Target, bacterial large ribosomal subunit protein uL22: MAEFKAHKHSVRMSPRKGRLVADLIRGKKVGEAVAILKNLETTCAEPILKTLNSAVANAHYQNEQNSELNVNLDALFVKSILIDGGTILKRMTPRAKGSGYKILKRTSHITIVVADCK

Starting nanobody (VHH): QVKLQESGGGLVQPGESLTLSCAVSVRDFSSYDLGWYRQAPGKQREMVASIILGYLEFYLDSVKGRFTVSRDNTKNTVKLQMNSLKPEDTAIYYCNASRYRDGRRYNYWGQGTQVTVSS

Modelled complex:
Amino acid sequence: MAEFKAHKHSVRMSPRKGRLVADLIRGKKVGEAVAILKNLETTCAEPILKTLNSAVANAHYQNEQNSELNVNLDALFVKSILIDGGTILKRMTPRAKGSGYKILKRTSHITIVVADCK
Amino acid sequence: QVKLQESGGGLVQPGESLTLSCAVSVRDFSSYDLGWYRQAPGKQREMVASIILGYLEFYLDSVKGRFTVSRDNTKNTVKLQMNSLKPEDTAIYYCNASRYRDGRRYNYWGQGTQVTVSS
């Protein structure tokens, strides 16, 4: 079983919301996962889809570099997807009437592994 | 029987554009991965652009931003738009269709069309 991995770090995405999306595609064939992600209205879908596409790209690239590898791209499935909490960005907004306030911007790290059949 | 026929090759000057087209004679066109490959004299055939899994486009680094691959599932055609052509793009360009059956990848090739960019 060949495996291909991709990462995307410091994504402006809530880890909690990202994990909900991750759960929808874990274990799915790549084609099904892409269809799910494209039909979601959440902003979390795009960075996850980009990461999935990168993992598939790694499989395709290795197929083109090694004629003996012969990975069946149609059989690729999402073996694992992990959403880890990243750095929280803290911002102060100036106010004309005095004190600012903090804005918290959550980030995530995405790791996707795709594999060809078993 | 799978048949691929390329068209649109020719002689152009640097900076010009050319569109290659490939007609693919199959019943289930949407199930194929499609690509364009090229081979210059004395070099190995290399992948220039491909569309896999029906949607993912890949490009050779040297052609990114200049070449665009597309497919039309209603006309069973795949096209390669080549902009800003350079002398190093001179080669025979081959259309490829592939799919997996019974754990094997089957590749079908056209006869090729010559693209020459004058130096």

The site lay mostly on target helices, taking in Val34, Asn53, Val56, Ala57, His60, Glu64, Leu73 and Asp74, and extended to the loop from Asn70 to Asn72. The nanobody met the helices mainly with CDR2 and the loop with CDR3. Residues are numbered sequentially along each chain, without an antibody scheme.

All structures and binding effects here were computed predictions, not measurements. Each mutant was built from and compared with the template, meaning the best design at that point.

## Tyr100Leu

Tyr100, in the binder's CDR3, rested against target Val71 and Asn72 and hydrogen-bonded to the Val71 backbone. In the Tyr100Leu mutant, predicted recognition of the target was poorer than in the template. No reliable pose emerged, so the reason was uncertain, but a branched aliphatic side chain may have fitted this loop less well than a flat ring.

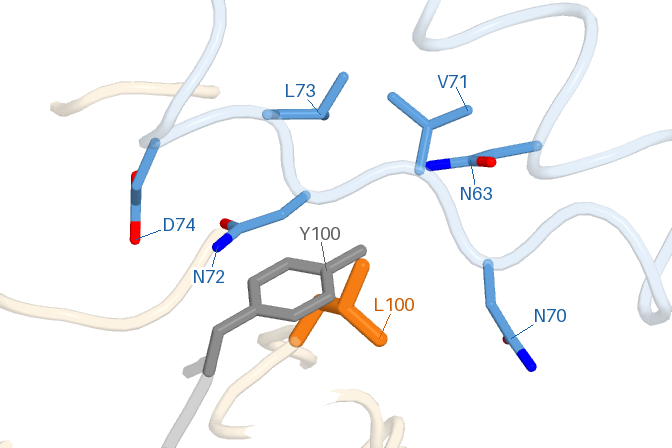
Tyr100Leu near target Asn70, Val71 and Asn72, with the old side chain gray, the new one orange and target residues blue. Throughout, dashed lines are the polar contacts of just the one model drawn; the text counts only contacts that most of the models share.

## Tyr100Gly

This substitution removed the side chain that lay against target Val71 and Asn72. Mutant Tyr100Gly behaved as a compromised binder in the prediction and could not be placed with confidence. Glycine presumably gave up the ring's contact surface and may also have loosened CDR3.

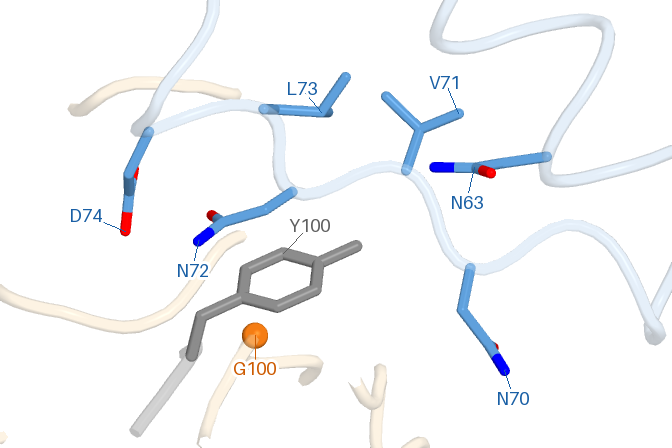
Tyr100Gly beside target Asn63 and the stretch from Asn70 to Asp74.

## Tyr106Arg

Tyr106, further along CDR3, had no consistent contact with the target. When Tyr106Arg was introduced into the template, predicted binding improved, and the substitution was carried forward. The arginine made no lasting contact either, but binder Tyr100 now also lay against target Asn70. An indirect effect on the shape of CDR3 was possible, though the contacts did not establish a cause.

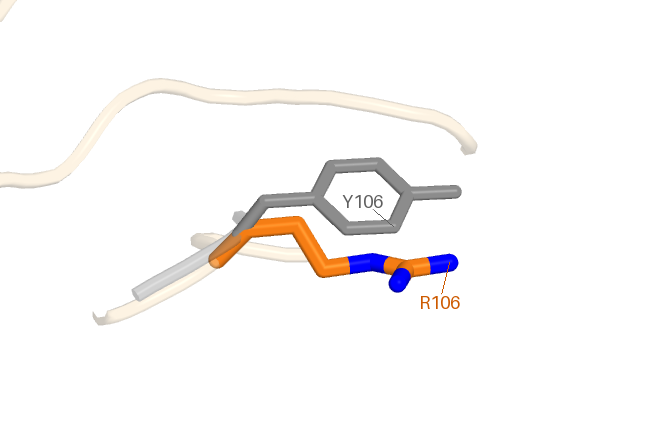
Tyr106Arg, with no target residue near enough to be drawn.

## Tyr100Lys

In the new template, binder Tyr100 touched target Asn70, Val71 and Asn72, and its hydrogen bond went to the Asn70 backbone. For the Tyr100Lys mutant, modelled binding deteriorated sharply, leaving no dependable pose. A flexible, charged chain was probably a poor replacement for the broad face of a ring.

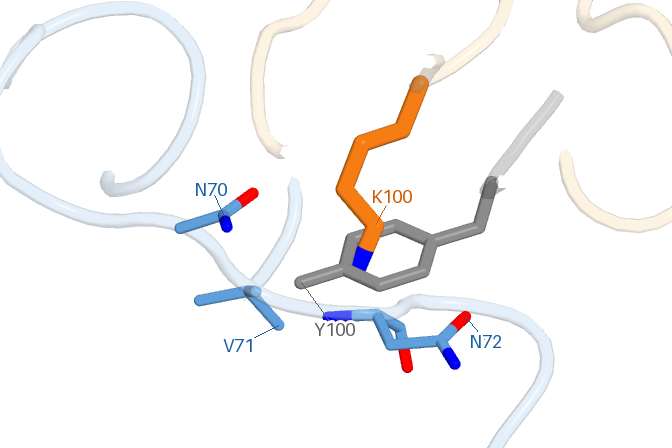
Tyr100Lys next to target Asn70, Val71 and Asn72.

## Tyr100Phe

Tyr100Phe removed only the hydroxyl from the binder tyrosine, which lay along the target loop and hydrogen-bonded to it. The prediction was that this mutant, if tested, should come out ahead of the template, and it was adopted. Phe100 kept the contacts with target Asn70, Val71 and Asn72 without the hydrogen bond. The ring thus seemed to be the useful part, and the hydroxyl may not have repaid the cost of shedding its water.

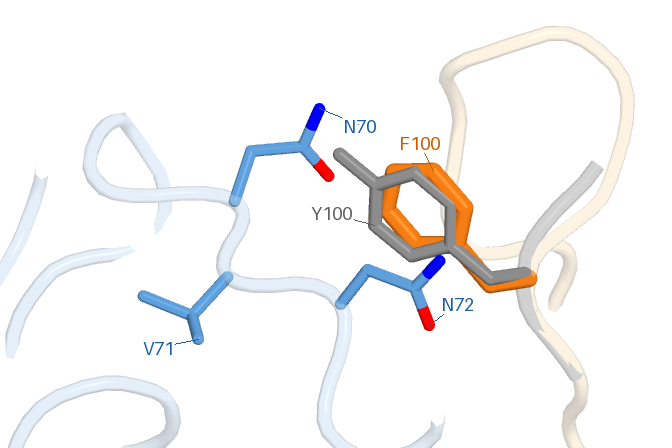
Tyr100Phe at the target loop of Asn70, Val71 and Asn72.

## Phe100Gly

Binder Phe100, covering target Asn70 to Asn72, was changed to glycine. With Phe100Gly in place, the modelled binder appeared to underperform the template by a wide margin. It had no well-defined pose, which again suggested that the interface depended on the ring.

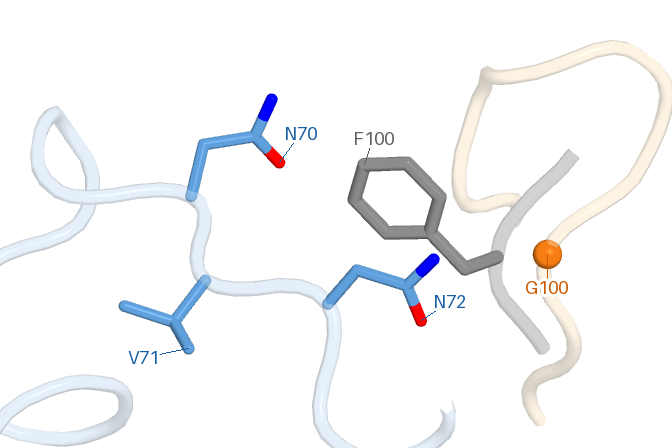
Phe100Gly, laid onto the template's pose, with target Asn70, Val71 and Asn72.

## Gly103Arg

Gly103 in CDR3 hydrogen-bonded through its backbone to target Asn70. In the Gly103Arg mutant, computed recognition was far poorer than in the template, and the binder's position became uncertain. Glycine allows tight turns that strain other residues, so arginine may have distorted the part of CDR3 that presented this bond.

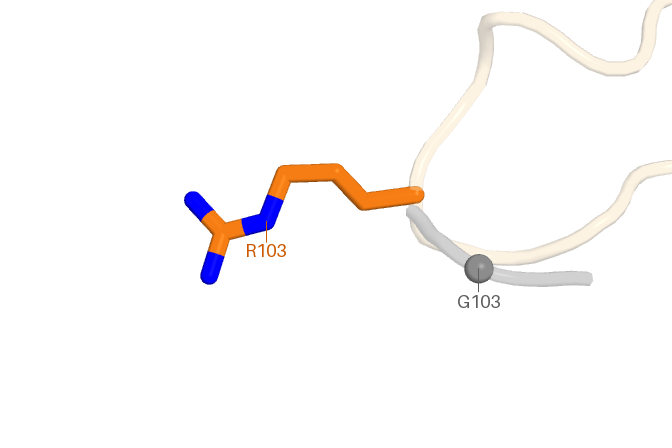
Gly103Arg, laid onto the template's pose, with no target residue close enough to show.

## Leu53Glu

Binder Leu53, in CDR2, sat against target Leu73 and Asp74. Mutant Leu53Glu was predicted to behave as a severely compromised binder. No trustworthy pose was found. In the old arrangement, the carboxylate would have faced both a nonpolar leucine and a like charge, which likely explained the loss.

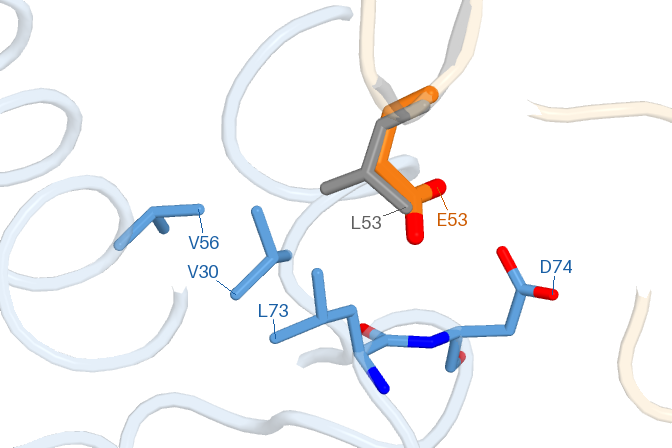
Leu53Glu, laid onto the template's pose, among target Val30, Val56, Leu73 and Asp74.

## Ser50Asn

Ser50 in CDR2 formed a hydrogen bond with target His60. When Ser50Asn was introduced, predicted binding declined. Asn50 still bonded to the histidine, so the contacts did not explain the drop. The larger amide may simply have fitted less comfortably.

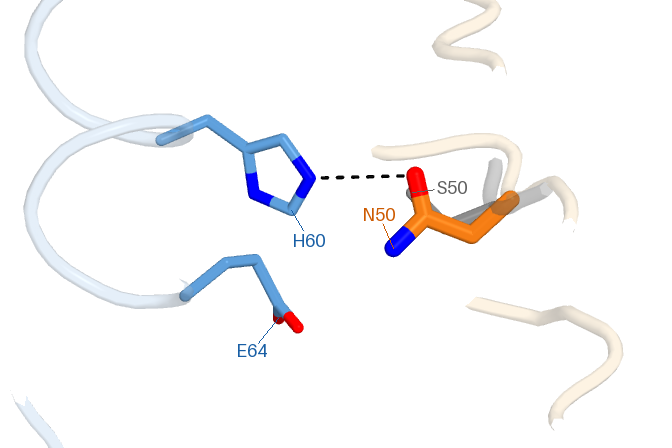
Ser50Asn with target His60 and Glu64.

## Phe100Asp

This substitution put a short acidic side chain where binder Phe100 met target Asn70, Val71 and Asn72. For the Phe100Asp mutant, binding was expected to deteriorate greatly, and no clear pose was obtained. Aspartate offers little nonpolar surface and is costly to take out of water, both likely drawbacks here.

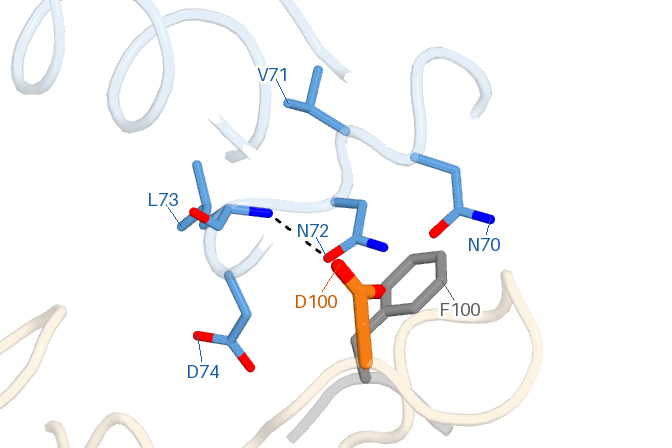
Phe100Asp alongside target residues Asn70 to Asp74.

## Leu56Thr

Binder Leu56, in CDR2, leaned on target Asn53 and Val56. The prediction put Leu56Thr far behind the template, without a settled pose. Threonine is shorter and more polar than leucine and probably could not cover the same patch of helix.

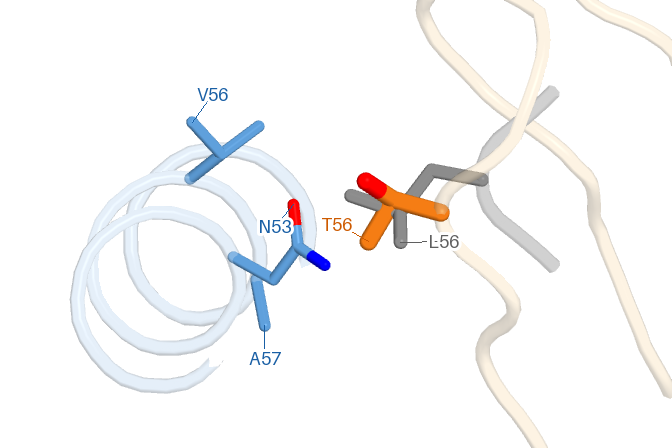
Binder substitution Leu56Thr facing target Asn53, Val56 and Ala57.

## Tyr55His

Tyr55 in CDR2 lay against target Val34 and hydrogen-bonded to target Asn53. With Tyr55His in place, the binder appeared to underperform the template in the prediction. His55 only grazed target Val34 and Lys38, the hydrogen bond was gone, and binder Leu56 lost its contact with target Asn53. The smaller ring apparently lacked tyrosine's reach.

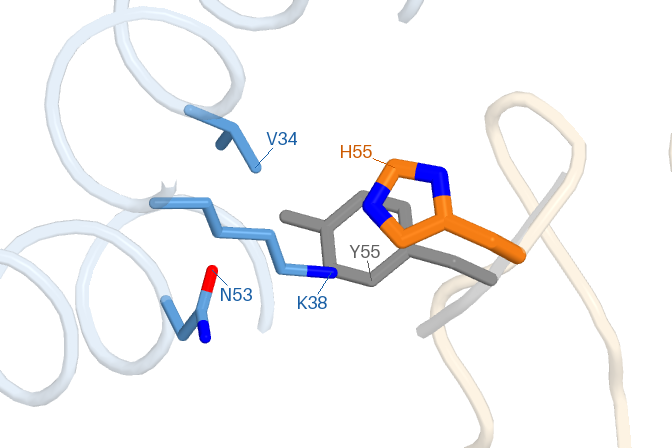
Tyr55His near target Val34, Lys38 and Asn53.

## Tyr55Lys

The same binder tyrosine, bridging target Val34 and Asn53, was changed to lysine. In the Tyr55Lys mutant, predicted recognition was much poorer than in the template, and the complex was ill defined. Lysine has length but no ring, so the two substitutions together suggested that this position needed both reach and a broad surface.

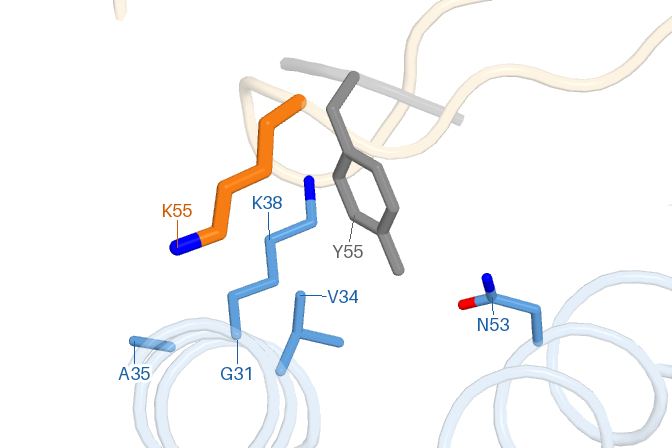
Tyr55Lys with target Gly31, Val34, Ala35, Lys38 and Asn53.

## Phe100Ser

Serine replaced the binder ring that lay along target Asn70 to Asn72. Mutant Phe100Ser behaved as a badly compromised binder when modelled, and it could not be reliably positioned. A small polar side chain presumably left the loop uncovered, much as glycine would.

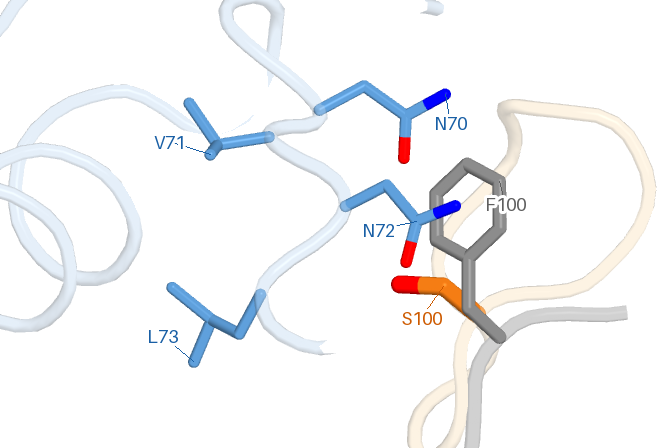
Phe100Ser beside target Asn70, Val71, Asn72 and Leu73.

## Phe100Glu

Binder Phe100, still the template's partner for target Asn70 to Asn72, was changed to glutamate. When Phe100Glu was introduced, computed binding declined. The nanobody took a different pose, with Glu100 against target Glu46 and Lys50, forming a salt bridge to the lysine while close to the glutamate's like charge. That bridge belonged to another arrangement and gave no evidence that the original loop suited an acid.

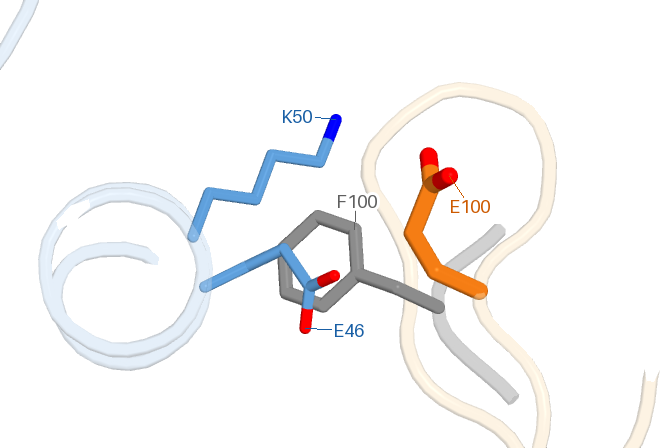
Phe100Glu with target Glu46 and Lys50, the old binder laid onto the new pose.

## Asp33Asn

Asp33 in CDR1 had no persistent target contact in the template, although it had been near target Asp74 in the starting design. For the Asp33Asn mutant, predicted binding improved, and it became the template. Asn33 only brushed target Leu73 and Asp74. Binder Met47 gained contact with target Glu64, while binder Leu53 traded target Leu73 for Val30. Removing a negative charge near target Asp74 plausibly eased repulsion and let the neighbors resettle.

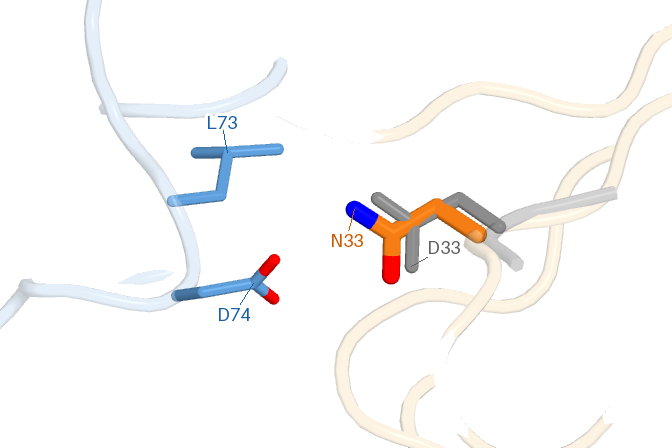
Asp33Asn near target Leu73 and Asp74.

## Phe58Val

Phe58 in CDR2 rested on target Ala57 and His60. Phe58Val was expected to come out ahead of the template if tested, and it was kept. Val58 held both contacts and added target Tyr61. Binder Ser50 now pressed against target His60, and binder Leu53 regained target Leu73. The smaller side chain may have let CDR2 sit closer to the helices.

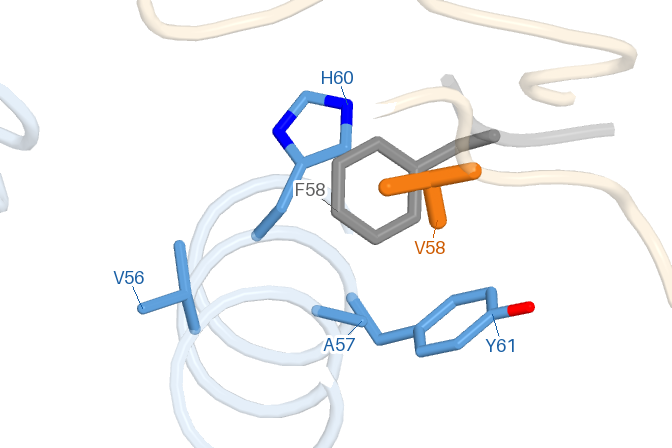
Phe58Val against target Val56, Ala57, His60 and Tyr61.

## Arg105Leu

Arg105 in CDR3 made a salt bridge with target Glu64 and a backbone hydrogen bond to target Asn70. With Arg105Leu in place, the binder was predicted to underperform the template. The backbone bond survived, but the salt bridge disappeared, as did the contact between binder Leu53 and target Val30. Loss of the charge pair was the likeliest cause.

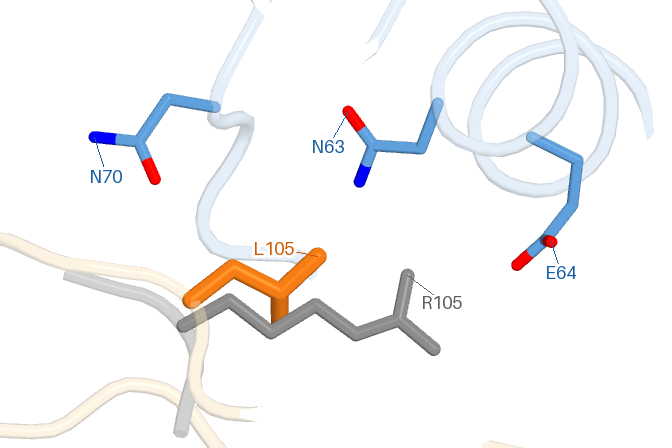
Arg105Leu with target Asn63, Glu64 and Asn70.

## The best design and what the target favored

The best design carried Asp33Asn, Phe58Val, Tyr100Phe and Tyr106Arg. It was predicted to bind far better than the starting nanobody, with a confidently modelled interface.

Final sequence: QVKLQESGGGLVQPGESLTLSCAVSVRDFSSYNLGWYRQAPGKQREMVASIILGYLEVYLDSVKGRFTVSRDNTKNTVKLQMNSLKPEDTAIYYCNASRFRDGRRRNYWGQGTQVTVSS

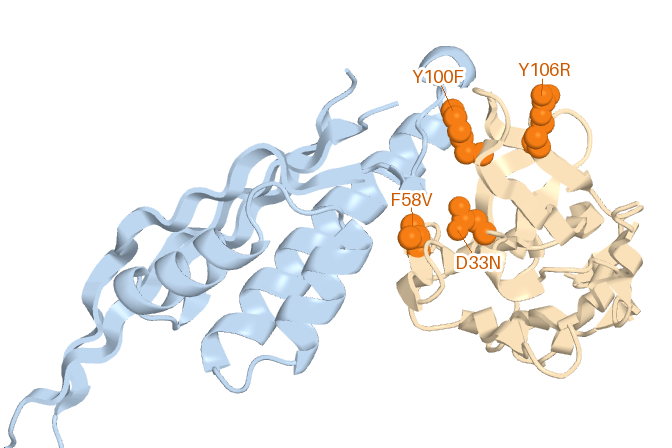
The whole final complex, with the target pale blue, the binder pale orange and the side chains that differ from the start as orange spheres.

On the helices, the predictions favored a largely nonpolar CDR2. Binder Leu53 met target Val30, Leu73 and Asp74, and binder Leu56 met target Asn53, Val56 and Ala57. Binder position 55 did best with tyrosine, reaching target Val34 and Asn53, whereas the smaller Ser50 and Val58 were preferred around target His60. Binder Tyr37, Met47, Ile52 and Tyr59 also made contacts but were never varied.

In CDR3, the predictions favored an aromatic ring at position 100, best as phenylalanine, against target Asn70 to Asn72. They also favored glycine at 103, arginine at 105 to pair with target Glu64, and, for unclear reasons, arginine at 106. The things to avoid in the binder were acids at 33 or 53 near target Asp74, nonaromatic residues at 100, histidine or lysine at 55, a short polar residue at 56, and a bulky one at 103.